# Editing a minibinder against a Thiohalophilus HPt domain

The target was a histidine-containing phosphotransfer (HPt) domain-containing protein from Thiohalophilus.

Target sequence: MAENSSSTDNRALLDKDQALEQAGGSESLARELFGMLLDDLPVLRQQLQQAIADDRADAMWDHAHKLYGSTVYCGVPALREAARAMEECIKQQNKAELTACFAQLAAEIERLLEQGPQLTEQLRRDE

Starting minibinder, 65 residues: QSLLEELLEIAFQIWEKYPEVSSEGGVDFLVRLARRVSGYSPEDIEKFKERLLEVAEEVAAAARQ

Here is the predicted structure of the unmutated complex.
């Protein structure tokens, strides 16, 4: 367990070794898992944003938990930690912090989506 | 070994590390992946989902020790 949230974790959008290990060593499966995550993120982001705007605590939790659960298969430590932090914000029912927590999560989602094609190529098998 | 068997092994390993994910949401992600990357029959997918739920129980039982 890390003694603090290290900047190393924040800097790794994709941990290739972790992604491959979590996919059983299969590059093609790692790419499919990552691709499905990338496809899900815009919808999950919008759904979570809407739930916050509507002040629907159960929906906030459902969307954030689905997002977090998707990240654990994909070797995306920065996004995974942002999703975990968002879940914690929702559990605390601290309305003032929800906006800041969501902004951090949204920033990590945007970083990953922006670099998605290049990151997907890092998972390609050398042929 | 089939893709579905590989996914069951992955589920066990991941859910040991992230036990909070072995809930219905974590099962759903892997079921959706199986539908996405294969031509498996609905019957095979339903059997796979049942097997994933058994893995979730195995992980939960191990965590209670």
């Amino acid at each position: 367990m890390a003694e603090n949230s290290s900047s190393t974790d924040n800097r790794a959008l994709l941990d290739k070794d972790q992604a491959l290990e979590q996919a059983g060593g299969s590059e093609s499966l790692a790419r499919e898992l990552f691709g499905m995550l990338l496809d899900d993120l815009p919808v999950l982001r919008q759904q979570l944003q809407q739930a916050i705007a509507d002040d629907r605590a159960d929906a906030m939790w459902d969307h954030a938990h689905k997002l977090y659960g998707s990240t654990v298969y994909c070797g995306v430590p920065a996004l995974r930690e942002a999703a975990r932090a968002m879940e914690e914000c929702i559990k605390q029912q601290n309305k003032a912090e929800l906006t800041a927590c969501f902004a951090q999560l949204a920033a990590e989602i945007e970083r990953l989506l922006e670099q998605g094609p290049q990151l997907t190529e890092q998972l390609r098998r050398d042929e | 070994q089939s893709l579905l068997e590989e996914l069951l092994e992955i589920a066990f390993q991941i859910w040991e590390k992230y036990p909070e994910v072995s809930s219905e949401g974590g099962v759903d992600f892997l079921v959706r992946l199986a539908r996405r990357v294969s031509g498996y029959s609905p019957e095979d997918i339903e059997k796979f989902k049942e097997r994933l739920l058994e893995v979730a129980e195995e992980v939960a039982a191990a965590a209670r020790q």

Every structure and sequence effect described here was predicted by computer, and none was measured.

## Beside the target's Leu29 and Met36

The first mutant, L3M, left predicted affinity about level with the starting design, which served as the baseline. Leu3, in the binder's first helix, packed against the target's Leu29, and methionine did the same. A backbone hydrogen bond from binder Gly26 to target Tyr73 disappeared at no evident cost. The baseline kept its leucine.

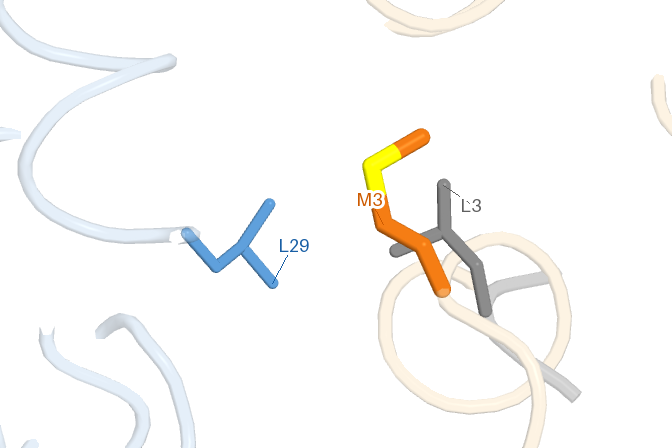
L3M beside the target's Leu29, with the old side chain in gray, the new one in orange and target residues in blue. Dashes in these pictures mark polar contacts in a single prediction; the text follows the consensus of the predictions, so the two can differ.

F29M also made little difference to predicted binding and was not kept. Phe29, in the binder's second helix, lay against the target's Leu33, Met36, Ser70 and Tyr73. Methionine held these contacts and also reached target Leu37, while binder Leu33 replaced Leu7 against target Leu29. Position 29 seemed to need nonpolar bulk more than an aromatic ring.

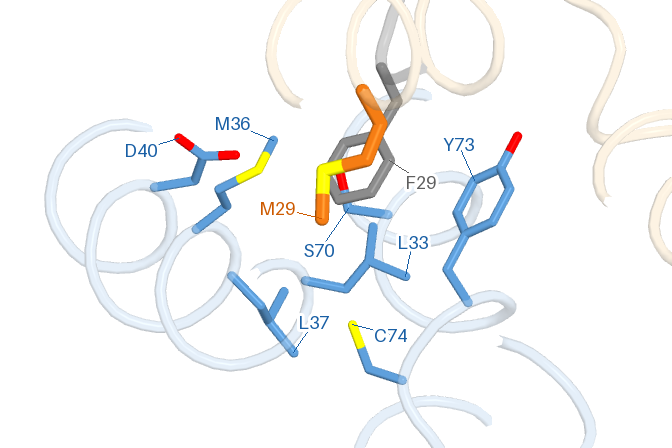
F29M among target residues including Leu33, Met36, Leu37, Ser70 and Tyr73.

With R36K, predicted affinity was essentially unchanged. The binder's Arg36, also in the second helix, formed salt bridges with the target's Glu32 and Asp39 and packed on Met36. Lysine retained only the Glu32 pairing, so a positive charge near this acidic patch may have been sufficient. Arginine stayed.

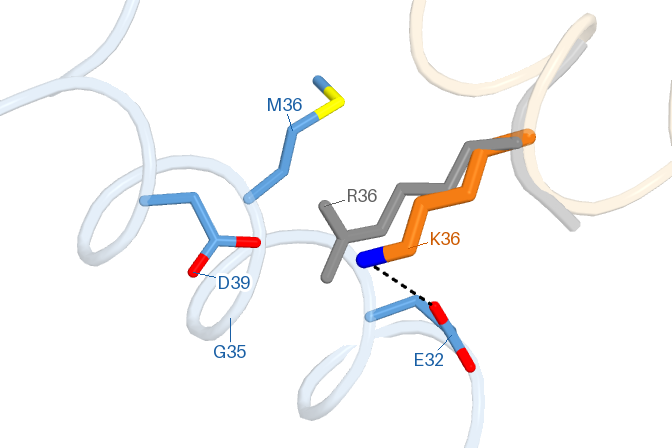
R36K near the target's Glu32, Met36 and Asp39.

## Along the first and second helices

I10D decreased predicted affinity and was dropped. Ile10, in the binder's first helix, had packed on the target's Ala23, whereas aspartate only grazed Gln22, Ala23 and Gly24. Binder Leu33 picked up a contact with target Leu29. The likely cost was trading nonpolar packing for a carboxylate, which is expensive to shield from water without a partner.

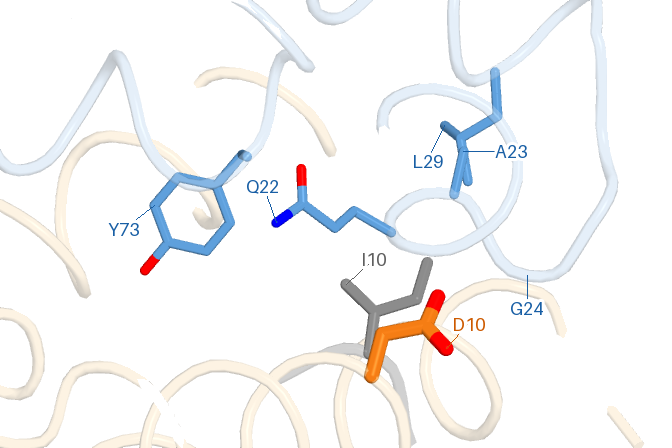
I10D beside the target's Gln22, Ala23 and Gly24.

Q13N was predicted to be neutral and was not adopted. Gln13, in the binder's first helix, only brushed the target's Glu21, and the shorter asparagine made no lasting contact. There was apparently little to lose here.

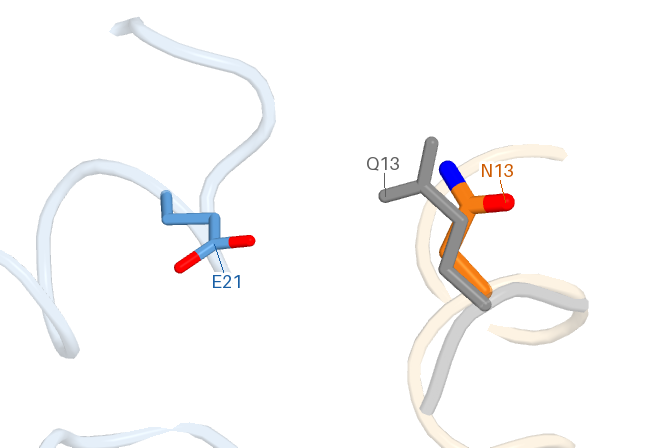
Q13N and the target's Glu21.

The mutant combining I14M and R36N showed a large decrease in predicted affinity. The binder's Ile14 had rested against the target's Gln22, Val72 and Tyr73, and methionine lost Val72. The short, uncharged Asn36 gave up the salt bridges and scarcely reached target Met36. Binder Leu3 also came away from target Leu29. Either edit could have done the damage, and neither was kept.

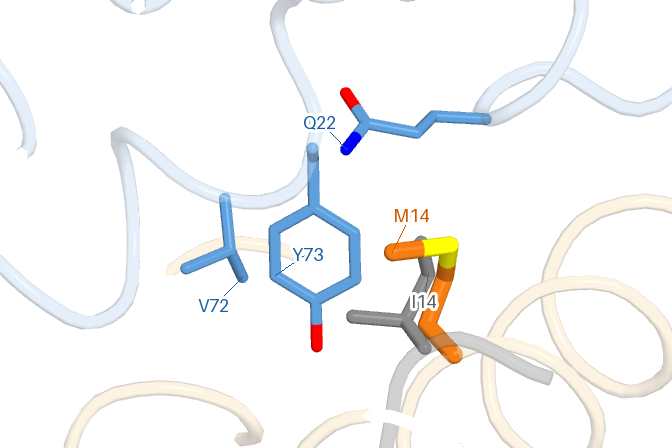
I14M with the target's Gln22, Val72 and Tyr73.

L30V together with R36Y made predicted binding far weaker, and the pair was discarded. In the baseline's second helix, Leu30 packed on target Tyr73 and Arg36 paired with target Glu32 and Asp39. The mutant could not be placed reliably on the target, so its contacts were unknown. Valine's shorter reach and tyrosine's lack of charge were both plausible causes.

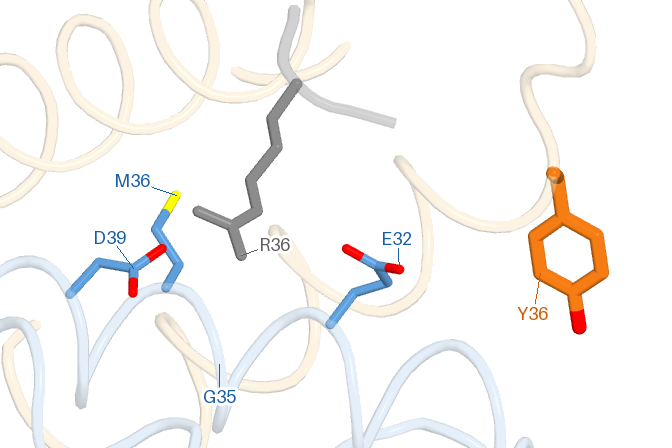
R36Y, with the mutant overlaid on the baseline's pose, near the target's Glu32, Met36 and Asp39.

I14Y was expected to hurt considerably. Tyrosine still packed on the target's Gln22 and Tyr73 and added a hydrogen bond to the Gln22 backbone, but like methionine it lost Val72. Binder Leu3 again left target Leu29, and binder Tyr18 lost its packing and hydrogen bond with target Arg80. This suggested that compact, branched isoleucine fitted a space where longer side chains disturbed the surrounding interface. Ile14 remained.

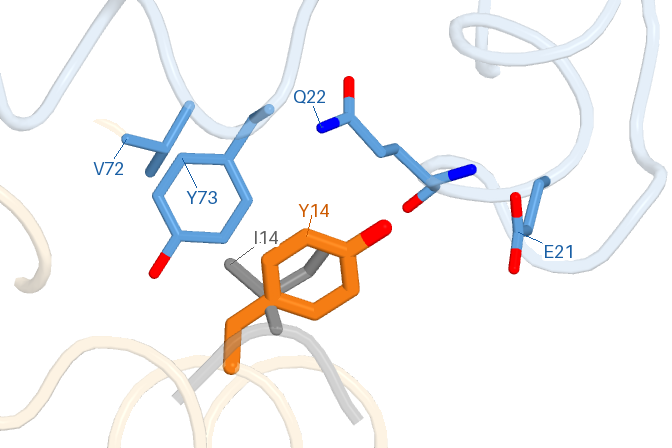
I14Y among the target's Glu21, Gln22, Val72 and Tyr73.

## The face around the target's His65

G25Y increased predicted affinity and became the new baseline. Gly25, in the binder's second helix, had made no stable contact. Tyrosine packed on the target's His65 and Lys66 and hydrogen-bonded to Asp62, and the backbone of binder Ser22 gained a hydrogen bond to His65. The hydrogen bonds from binder Tyr18 to target Arg80 and from binder Gly26 to target Tyr73 were lost. Covering more target surface probably outweighed these losses, and replacing glycine may also have steadied the helix.

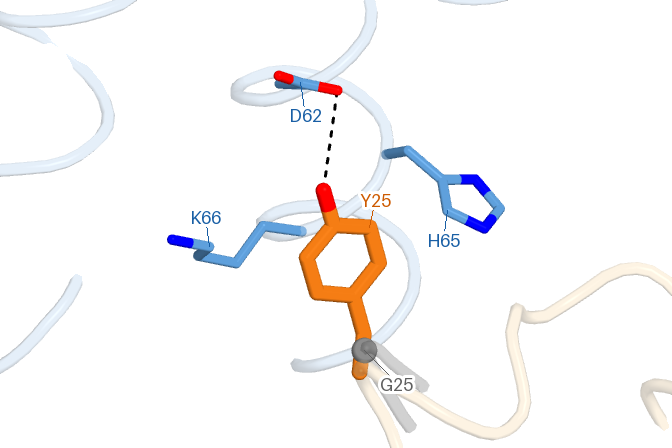
G25Y with the target's Asp62, His65 and Lys66.

Making I10A and E20Y on this baseline weakened predicted binding sharply. The binder's Ile10 had been packing on target Ala23 and Leu29, while alanine merely grazed Gln22. Glu20, in the loop after the binder's first helix, had packed on target Tyr68 and hydrogen-bonded to it. Tyr20 spread across the target's His65, Tyr68, Arg84 and Glu87 but lacked that bond. The broader packing did not rescue the mutant, though the cost could not be divided between the edits. Both were set aside.

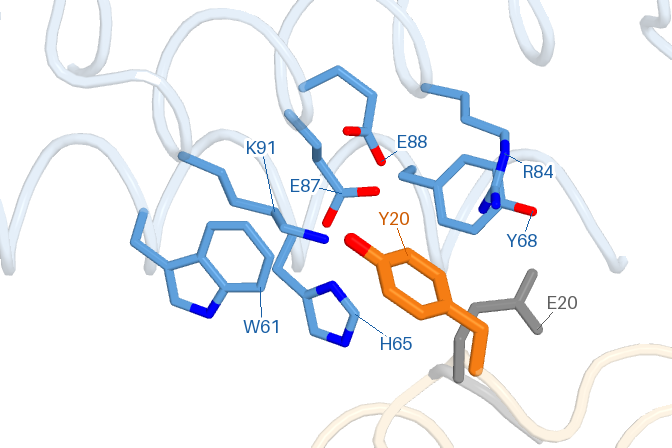
E20Y near target residues including His65, Tyr68, Arg84 and Glu87.

## Around the target's Glu32 and Tyr73

Predicted affinity fell steeply with L33E, which was not carried forward. The binder's Leu33, in the second helix, had packed on the target's Glu32, Leu33 and Met36. Glutamate lay against target Leu29, Leu33 and Met36, with its negative charge close to that of Glu32. Charge repulsion in a largely nonpolar setting was the likely explanation. Elsewhere, binder Gly26 recovered its hydrogen bond to target Tyr73, and binder Ser22 lost its bond to target His65.

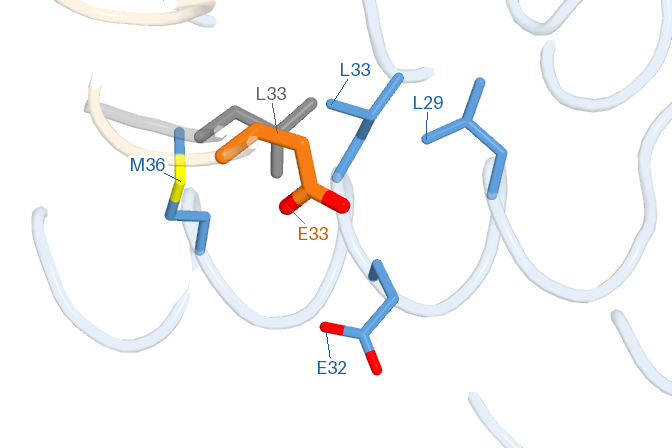
L33E among the target's Leu29, Glu32, Leu33 and Met36.

For W15F with E20W, predicted binding was weaker, and the baseline stood. Trp15, in the binder's first helix, had hydrogen-bonded to target Tyr73, whereas phenylalanine, which has no ring NH, hardly met it. Trp20 packed on the target's His65, Tyr68, Gly69 and Val72 without Glu20's hydrogen bond to Tyr68. Binder Val21 shifted from target Tyr68 and Gly69 toward Tyr73, and the Ser22 backbone bond again gave way to that of Gly26. Each edit removed a polar contact, so either might have mattered.

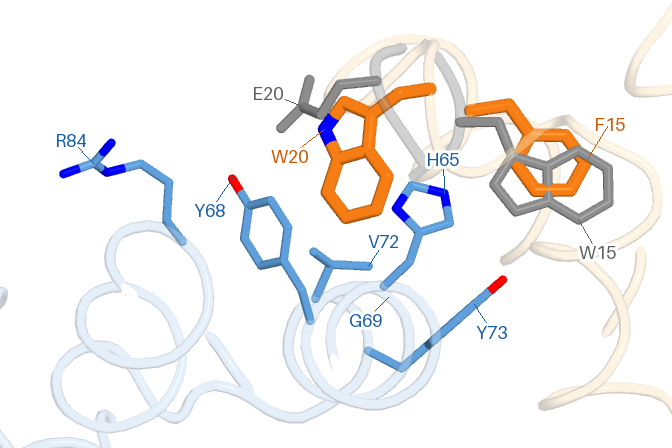
E20W and W15F with target residues including His65, Tyr68, Val72 and Tyr73.

W15I, made alone, lowered predicted affinity and was dropped. Like phenylalanine, isoleucine could not hydrogen-bond to target Tyr73 and made only glancing contact. New packing by binder Ile10 on Tyr73 and by binder Phe29 on target Cys74 did not compensate. This pointed to a role for tryptophan itself, through its hydrogen bond, its size or both.

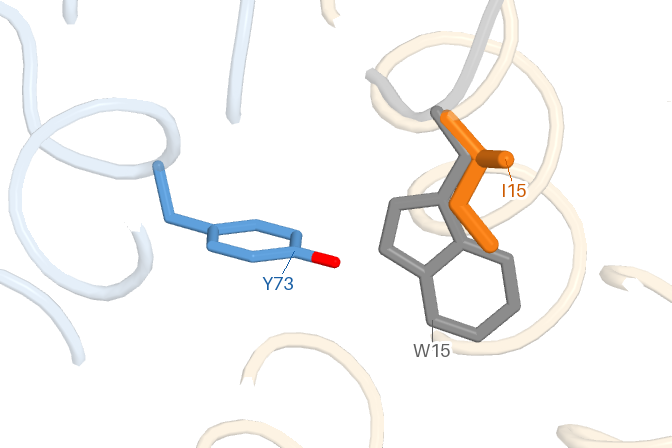
W15I beside the target's Tyr73.

The mutant carrying E6Q and L33V had stronger predicted binding, and both edits entered the baseline. Glu6, in the binder's first helix, had no consistent contact, and glutamine only brushed the target's Ser26 and Leu29. Binder Val33 kept leucine's packing on target Met36 but not on Glu32 or Leu33, and binder Arg36 lost its salt bridge to Glu32. These contacts did not explain the gain. Removing a negative charge near an acidic target surface might have helped, as might a smaller residue at position 33, but neither edit was tested alone.

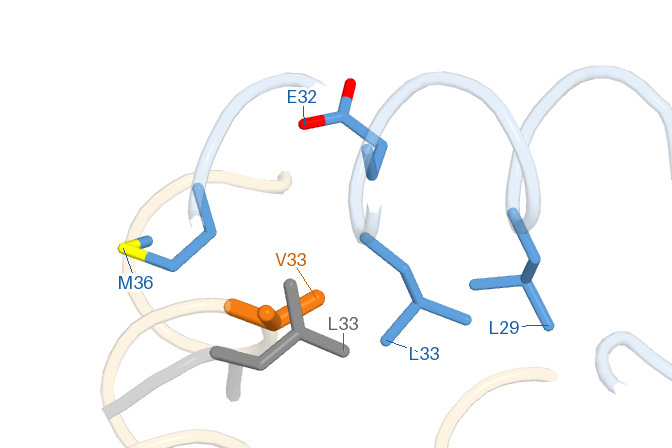
L33V with the target's Leu29, Glu32, Leu33 and Met36.

## The loop and the flanks

E20M with S22A was expected to hurt greatly, and neither was retained. Binder Met20 kept the backbone hydrogen bond to target His65 and packed on His65 and Tyr68, but lost the hydrogen bond to Tyr68. In the same loop, Ser22 had lightly touched His65, and alanine made no steady contact. Binder Tyr25 regained a hydrogen bond to target Asp62 that had lapsed in the baseline. Every replacement of Glu20 had lost the Tyr68 bond, suggesting that it mattered, although each came with a second edit.

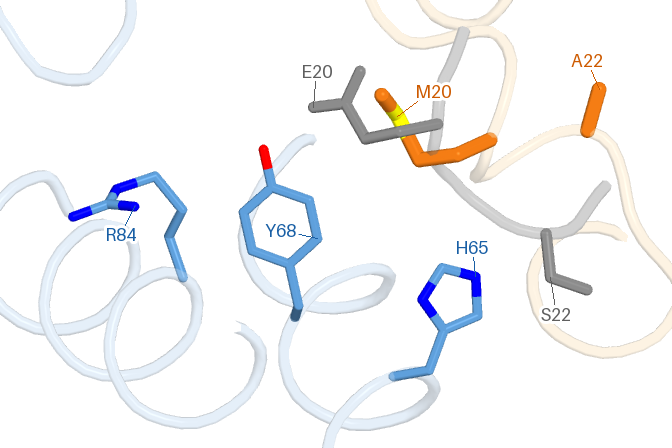
E20M and S22A near the target's His65, Tyr68 and Arg84.

I10V plus A60E produced no appreciable change in predicted affinity, and the baseline stayed. Binder Val10 held target Ala23 but no longer packed on Leu29, and binder Gln13 gained a hydrogen bond to the backbone of target Glu21. Position 60, in the binder's third helix, did not engage the target as either alanine or glutamate.

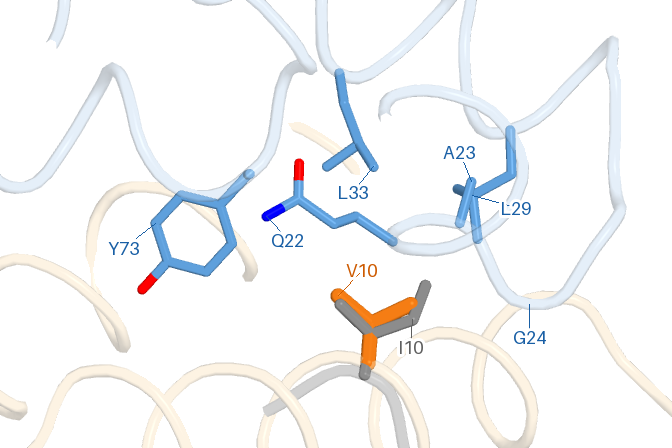
I10V with target residues including Ala23 and Leu29.

After E16L, predicted binding was much as before. Position 16, in the binder's first helix, made no sustained target contact with either side chain, so the added nonpolar surface apparently found no partner. The edit was not kept.

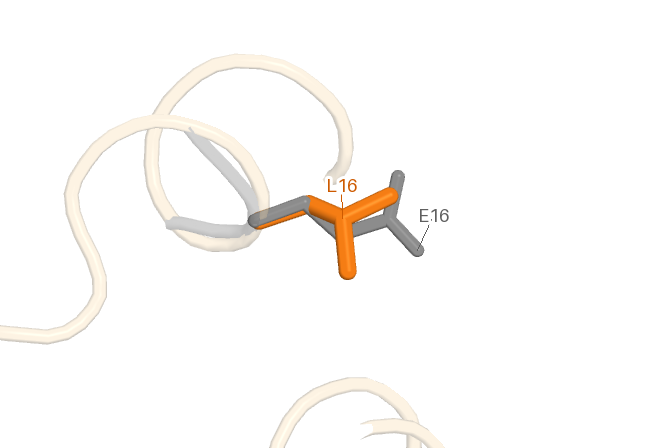
E16L, with no target residue close enough to be drawn.

I10V on its own left predicted affinity about the same and was not adopted. Valine again kept target Ala23 and lost Leu29. Set beside aspartate and alanine, which both lost the Ala23 packing, it suggested that a branched nonpolar side chain reaching Ala23 was enough.

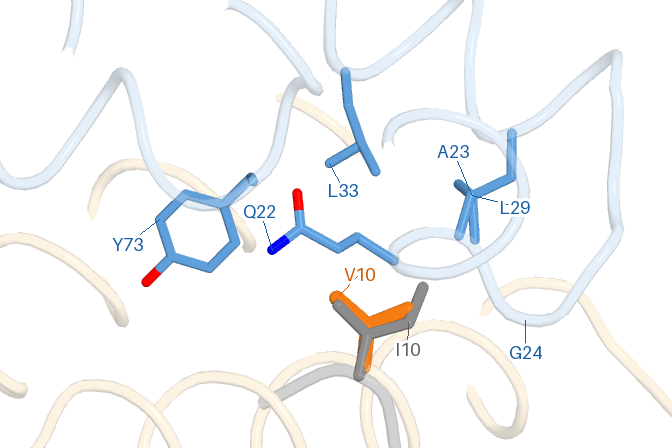
I10V near the target's Gln22, Ala23, Gly24 and Leu29.

## The complex

The best design carried E6Q, G25Y and L33V. Its predicted binding was far stronger than that of the starting design, and its interface was modelled with confidence.

Final sequence: QSLLEQLLEIAFQIWEKYPEVSSEYGVDFLVRVARRVSGYSPEDIEKFKERLLEVAEEVAAAARQ

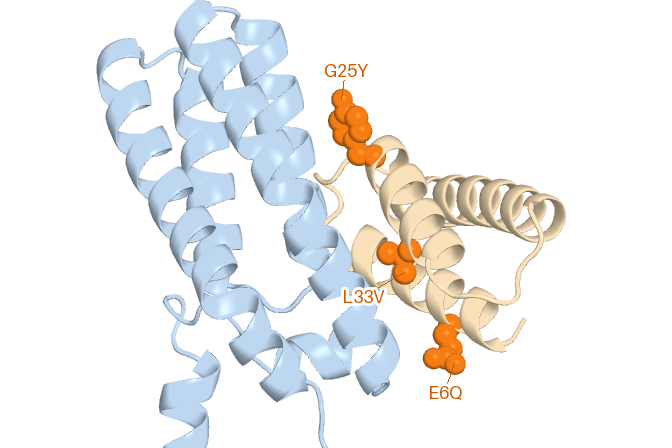
The final complex, with the target in pale blue, the binder in pale orange and the side chains that differ from the start as orange spheres.

## What this target wants

The predictions favored a nonpolar core around the target's Leu29, Met36, Val72 and Tyr73. On the binder, this meant leucine or methionine at 3, isoleucine or valine at 10, isoleucine at 14, phenylalanine or methionine at 29, and an uncharged, nonpolar residue at 33. Binder Leu7, Tyr18, Val21, Leu30 and Val37 also packed on the target, but were never varied alone.

Around that core, the predictions favored binder Trp15 hydrogen-bonding to target Tyr73 and, less certainly, binder Glu20 bonding to target Tyr68. Tyrosine at 25 was the only edit predicted to help by itself. Its packing on target Lys66 persisted in the final design, while its bond to Asp62 came and went. The target's acidic patch appeared to suit positive side chains, with binder Arg32 pairing with Asp40 and Arg36 with Asp39, and lysine was tolerated at 36. Binder positions 13, 16 and 60 accepted the edits tried.

The predictions argued against acidic residues at 10 or 33, a bulky ring at 14, and isoleucine in place of Trp15. With weaker support, because the edits came in pairs, they also disfavored alanine at 10, methionine at 14, losing the positive charge at 36, and trading Glu20's hydrogen bond for broader packing.